Scientist: The target is a bacterial protein, AmmeMemoRadiSam system protein A, or possibly one domain of it. The site combines strands, helices and loops, with hydrophobic side chains alongside arginines and lysines.

Target sequence: MDAPLQLLDDSEQQFVLDVARKTIIEYVTNGQTPDFASANTKFSQKRGAFVTLHEKSGALRGCIGYVEPIKPLLQTITDMAIACATRDPRFEPVTPDEFPNLDLEVSVLTPLEQIRDIGKIQVGKHGLMIRKGYYSGLLLPQVAAEFGWDRAQFLRETSRKAGLPGDAWKESDAKLYIFSAQVFGGSLL

Starting minibinder: RRREVAVALAFDDDGELEITYYAFDDDGRAREIELDEDARALIEAQDPEPHVDMLGDEYYYVDAELD

How is each variant judged?

Colleague: Against the incumbent, the best design so far, from which it is made. Structures and binding changes alike come from a model's prediction of each interface, and none is measured.

Scientist: What does V52Y, in the binder's fourth strand, do?

Colleague: Computed binding goes up, and this variant becomes the incumbent. Like the valine, Tyr52 rests against the target's Phe50, Val67 and Leu138, and its backbone hydrogen-bonds to that of Gly65. Since the partners are the same, the larger aromatic side chain probably fills this hydrophobic patch more fully.

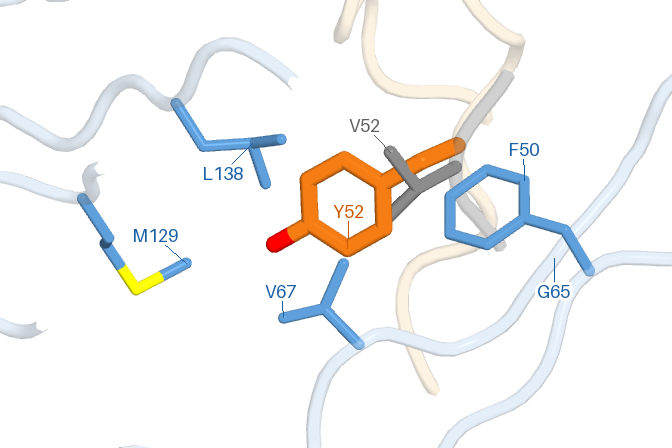
V52Y, with the old side chain in gray, the new one in orange, and target residues including Phe50, Val67 and Leu138 in blue. Only one of the repeated predictions is pictured each time, with dashes for its possible hydrogen bonds; some don't hold up in repeat predictions, and the text doesn't count them.

Scientist: What about F11R in the first strand, with the loop substitutions E49M and L55N?

Colleague: Predicted binding is improved, and all three carry forward. Phe11 lies against the target's Tyr135, Ala162 and Gly163, whereas Arg11 keeps Gly163 and hydrogen-bonds to the backbone of Lys161 and Ala162. Arginine generally suits the exposed carbonyls at a helix end. Met49 still touches target Tyr66 and Ile70, Asn55 retains the backbone hydrogen bond to Lys161, and binder His51 loses contact with Tyr66. No single substitution can take the credit.

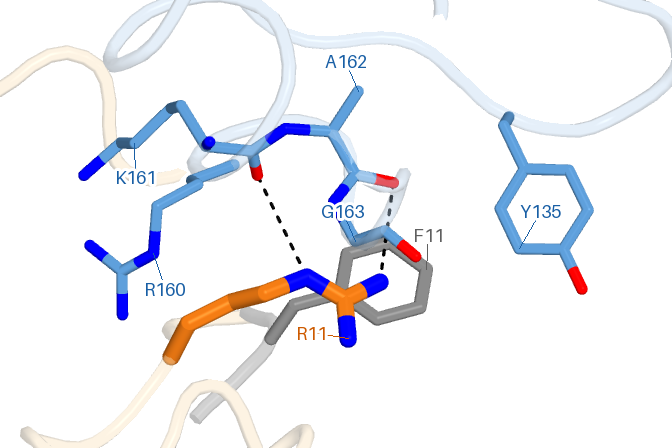
F11R beside target Tyr135, Lys161, Ala162 and Gly163.

Scientist: And F24L, in the second strand, together with Y52M?

Colleague: That is a much poorer predicted binder. Phe24 leans on target Arg87, which Leu24 hardly reaches. Met52 keeps the tyrosine's partners, and binder Arg29 gains contact with target Pro93. Losing either flat aromatic surface could loosen the fit, but the effects can't be separated.

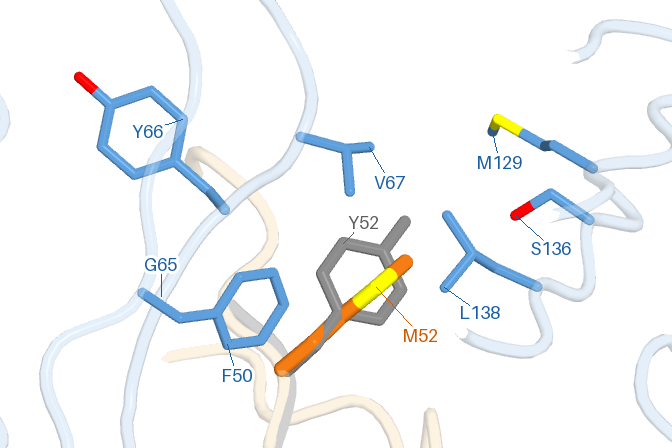
Y52M among target Phe50, Val67, Met129 and Leu138.

Scientist: How does Y52V fare with Y61R, in the fifth strand?

Colleague: Predicted affinity decreases sharply, and the model cannot place the binder with confidence, so the new contacts are unknown. In the incumbent, Tyr61 lies against target Arg87 and hydrogen-bonds to its backbone. An arginine there might be repelled, just as position 52 gives up its ring.

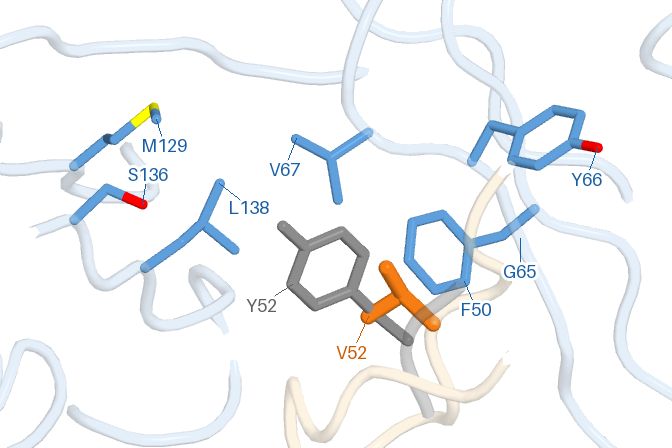
Y52V with target Phe50, Gly65, Val67 and Leu138.

Scientist: What happens with E4W, in the first strand?

Colleague: Computed binding goes down. The binder's Glu4 forms a salt bridge with target Arg87, while tryptophan only grazes that residue. Bulk seems a poor replacement for the complementary charge.

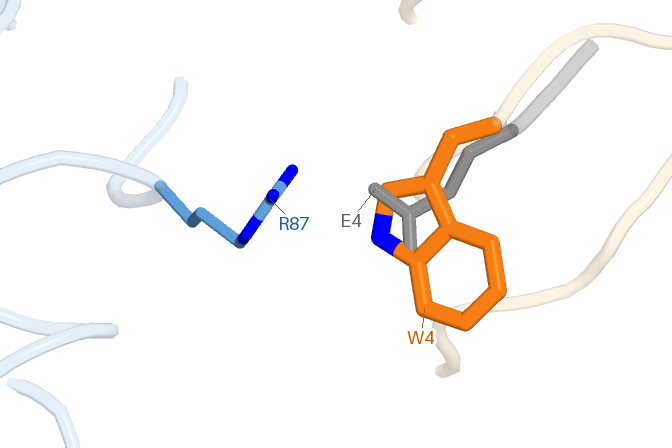
E4W next to target Arg87.

Scientist: Suppose Y52V is paired with N55L.

Colleague: Predicted binding is greatly reduced. Val52 holds on to target Phe50 and the Gly65 backbone but loses Val67 and Leu138. Leu55 makes the same hydrogen bond to target Lys161 as Asn55, since that bond uses the binder's backbone. The contacts point toward position 52, though this pair doesn't isolate it.

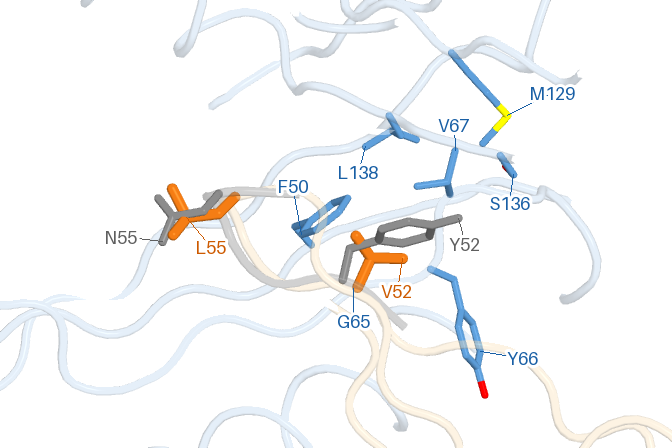
Y52V and N55L, with target residues including Phe50, Val67 and Leu138.

Scientist: What does F24Q do alone?

Colleague: It is predicted to diminish binding. Gln24 makes a hydrogen bond to the backbone of target Thr86 but gives up the ring's contact with Arg87. An aromatic face can lie along an arginine side chain, and that appears to be worth more here than a polar bond for which water competes.

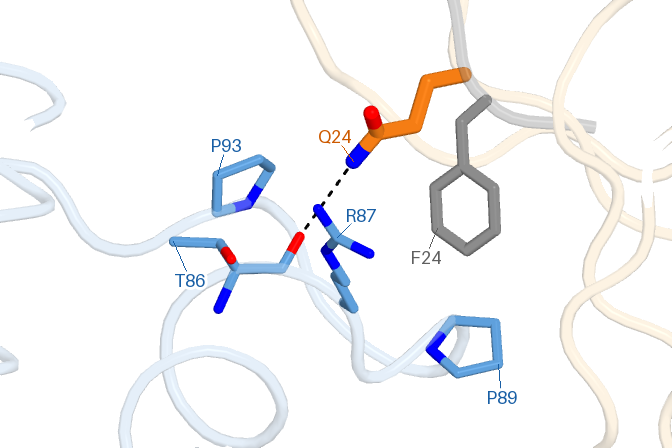
F24Q near target Thr86, Arg87, Pro89 and Pro93.

Scientist: And E4I with D53I, in the fourth strand?

Colleague: Computed binding goes down steeply, and no reliable arrangement of the complex emerges. In the incumbent, Glu4 and Asp53 form salt bridges with target Arg87 and Arg90, respectively. Isoleucine can form neither, so leaving both arginines without those partners is a plausible cause.

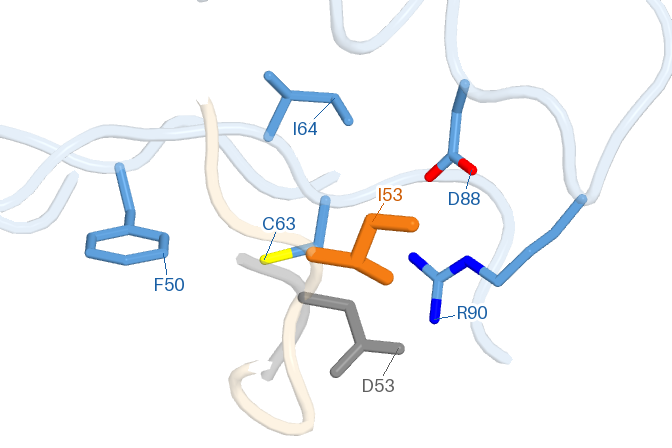
D53I with target Cys63, Ile64, Asp88 and Arg90.

Scientist: How about M54L, in the loop after the fourth strand?

Colleague: Predicted binding is essentially unchanged, so the incumbent keeps Met54. Methionine touches the target's Leu60 and Cys63, while leucine touches Cys63 and Leu140. It looks like an even trade of hydrophobic contacts between side chains of similar size.

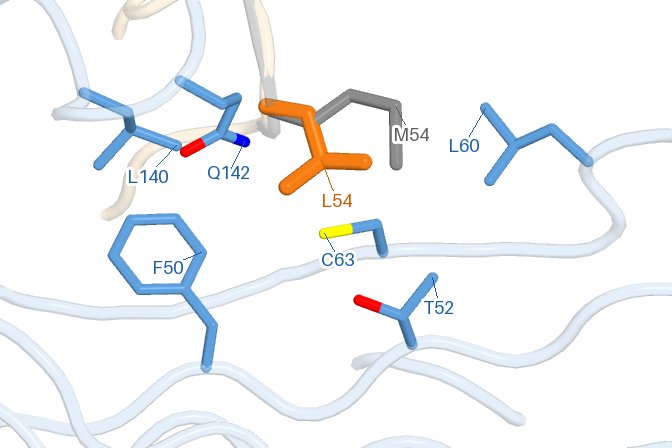
M54L among target Leu60, Cys63 and Leu140.

Scientist: What does Y52V do by itself?

Colleague: It makes a far poorer predicted binder. Valine retains target Phe50, Val67 and the backbone bond to Gly65 but loses Leu138, while binder His51 regains target Tyr66. This isolates the value of Tyr52: the backbone pairing survives, so the cost probably comes from the smaller side chain. It could also account for much of the drop in the earlier variants containing Y52V.

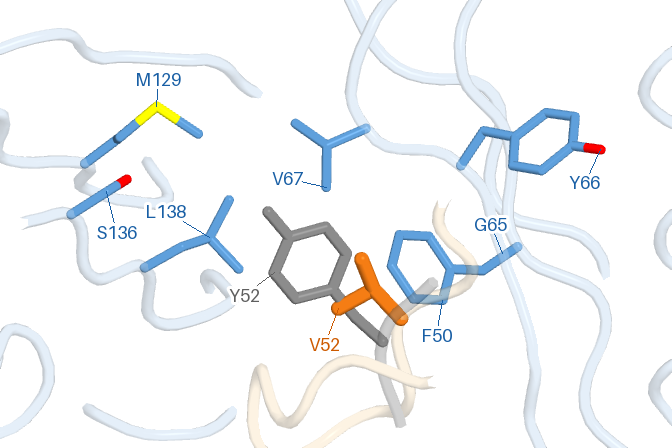
Y52V beside target Phe50, Tyr66, Val67 and Leu138.

Scientist: What if Y52V comes with R11F and the loop substitution P50V?

Colleague: Predicted affinity decreases greatly. Phe11 touches target Lys161, Ala162 and Gly163 without the arginine's hydrogen bonds. Position 50 stays peripheral, with proline brushing target Tyr66 and valine brushing Gly65 and Tyr66. Val52 now keeps Leu138 but loses Val67, as though too small to cover the target's patch consistently. Y52V alone is so costly that little can be said about the other two.

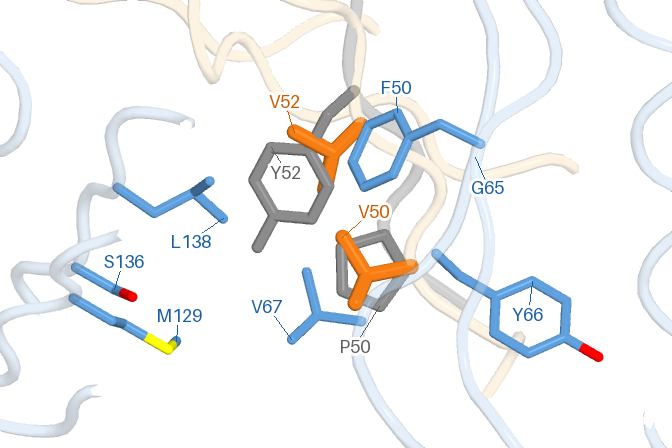
Y52V and P50V with target Phe50, Gly65, Tyr66, Val67 and Leu138.

Scientist: Y52F and Y61F each remove a hydroxyl. What follows?

Colleague: Predicted binding is reduced. Phe52 keeps the tyrosine's contacts, and Phe61 still rests on target Arg87 but cannot hydrogen-bond to its backbone. That missing bond is the visible suspect, although either hydroxyl could matter. The loss is milder than with valine at 52, which suggests that the ring supplies much of the benefit there.

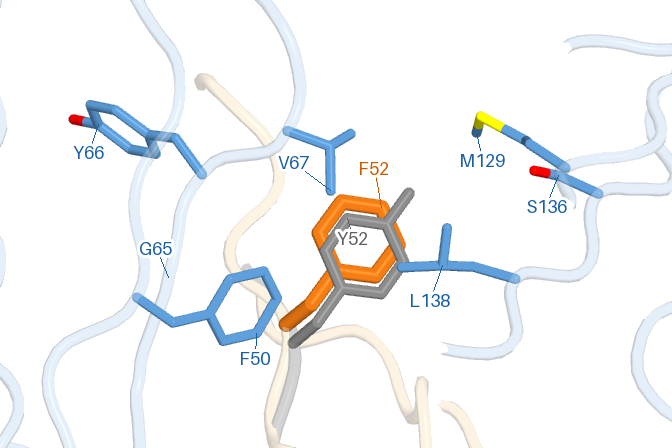
Y52F against target Phe50, Val67 and Leu138.

Scientist: And Y52F with E4K and E44R, the latter in the binder's helix?

Colleague: Together they are predicted to diminish binding. Lys4 loses the salt bridge to target Arg87 and finds no lasting partner, as might be expected of a like charge. Glu44 only skims target Tyr134, and Arg44 makes no stable contact. Phe52 again preserves the tyrosine's contacts. The result fits a need for an acid at position 4 without singling it out.

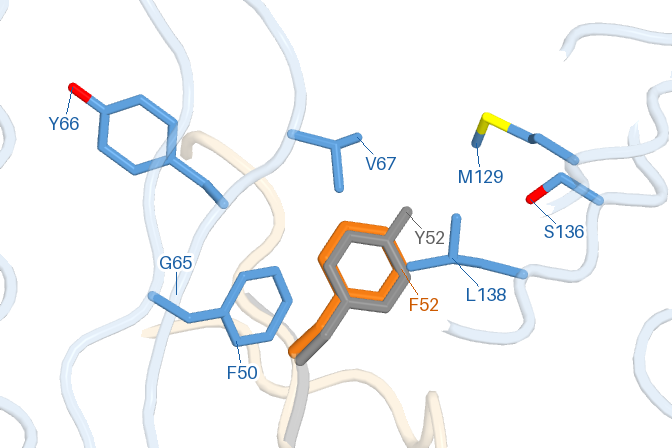
Y52F with target Phe50, Gly65, Val67 and Leu138.

Scientist: What is the effect of R11V?

Colleague: Computed binding stays about level, and Arg11 remains. Valine sits against target Lys161 and Gly163, without the hydrogen bonds to the Lys161 and Ala162 backbone. Those bonds therefore seem replaceable by simple packing, which cautions against crediting them for the earlier gain.

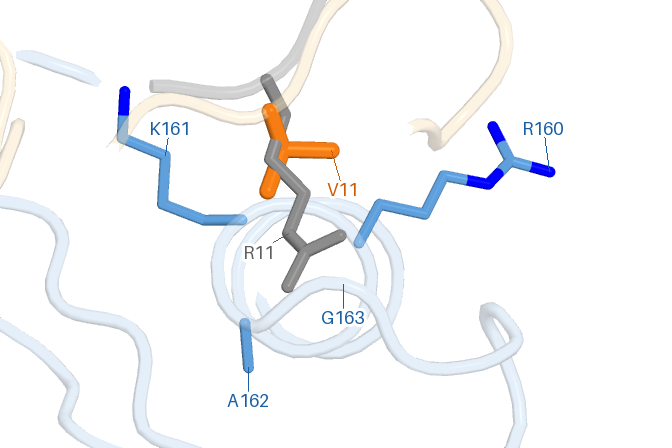
R11V near target Arg160, Lys161, Ala162 and Gly163.

Scientist: How about R11Q and M54Y with G56D, in the fifth strand?

Colleague: This is a much poorer predicted binder, with a placement too uncertain to read contacts from. In the incumbent, Arg11 meets the target's helix end, Met54 touches Leu60 and Cys63, and Gly56 just reaches Leu138 and Lys161. A bulky tyrosine, or a charged side chain where glycine has none, might disturb the binder's turn, but that is conjecture.

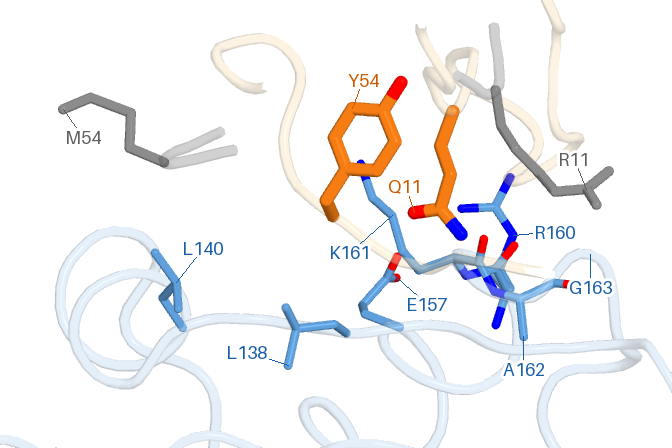
M54Y and R11Q, with the variant laid onto the earlier design's pose, near target Leu138, Leu140, Lys161 and Ala162.

Scientist: What do M49E and M54E do together?

Colleague: Predicted affinity increases, giving a new incumbent. Glu54 gives up target Leu60, keeps Cys63 and adds a salt bridge to Arg90, which already pairs with binder Asp53. Glu49 touches target Tyr66 and Ile70 as methionine does, and binder His51 regains Tyr66. The new charge pair is an attractive explanation, though neither substitution is isolated.

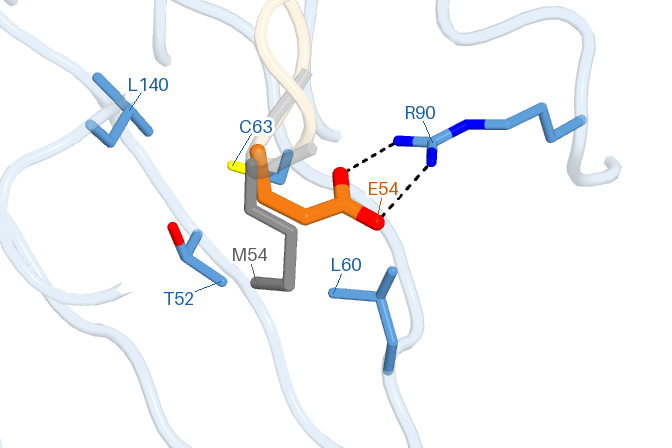
M54E among target Leu60, Cys63, Arg90 and Leu140.

Scientist: And Y52L with E58L, in the fifth strand?

Colleague: Computed binding goes down a long way. Leu52 retains target Phe50, Val67, Leu138 and the Gly65 backbone bond. Leu58 loses the glutamate's faint contact with target Ser136, and binder Arg11 loses its hydrogen bond to Ala162. These small shifts hardly explain so large a drop, but as with methionine, reaching the same neighbors from position 52 may not equal fitting a ring among them.

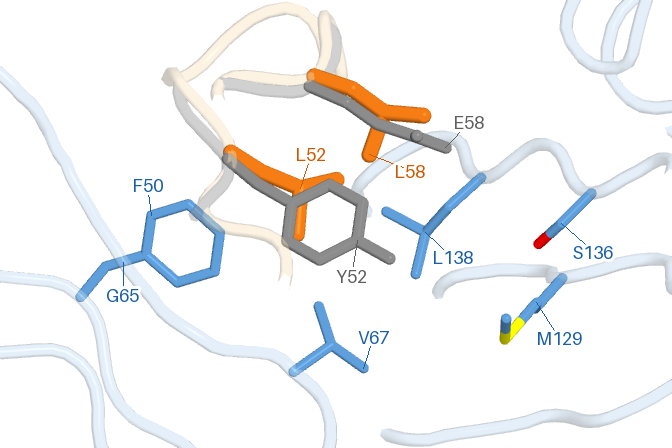
Y52L and E58L with target Phe50, Val67, Ser136 and Leu138.

Scientist: What about A8I, in the first strand, with E49D?

Colleague: The pair is predicted to boost binding, and both are kept. Ala8 has no lasting target contact, Ile8 lightly touches Pro89, and Asp49 keeps Tyr66 and Ile70. The clearer changes are elsewhere: binder Tyr52 gains a hydrogen bond to target Glu68, and binder Tyr59 gains contact with Ile64 and a hydrogen bond to Arg90. The binder may settle a little differently, through either substitution or both.

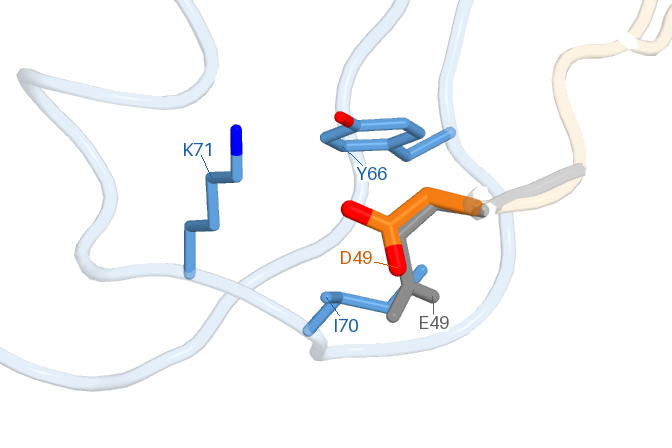
E49D beside target Tyr66, Ile70 and Lys71.

Scientist: Which design is best overall?

Colleague: That one, a far better predicted binder than the start, with a confidently modelled interface. It carries A8I, F11R, E49D, V52Y, M54E and L55N.

Final sequence: RRREVAVILARDDDGELEITYYAFDDDGRAREIELDEDARALIEAQDPDPHYDENGDEYYYVDAELD

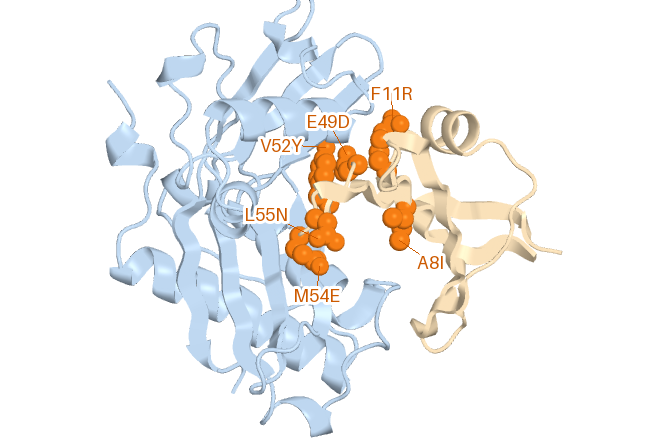
The whole final complex, with the target in pale blue, the binder in pale orange and the side chains that differ from the start as orange spheres.

Scientist: So what does this target want from a binder?

Colleague: The predictions favor a strand that pairs with the backbone of target Gly65 and places an aromatic residue at binder position 52, preferably tyrosine, against Phe50, Val67 and Leu138. They also favor acids facing the target's arginines, with Glu4 at Arg87, and Asp53 and probably Glu54 at Arg90. Around target Arg87 they favor the rings of Phe24 and Tyr61, the latter with its hydroxyl available to the backbone.

Binder positions 11 and 54 allow some latitude, accepting valine and leucine respectively, and position 49 keeps its contacts as methionine, glutamate or aspartate. The predictions argue against an aliphatic residue at 52, losing the ring at 24, or replacing the acids that face the arginines, and more tentatively against crowding the turn around 54 and 56.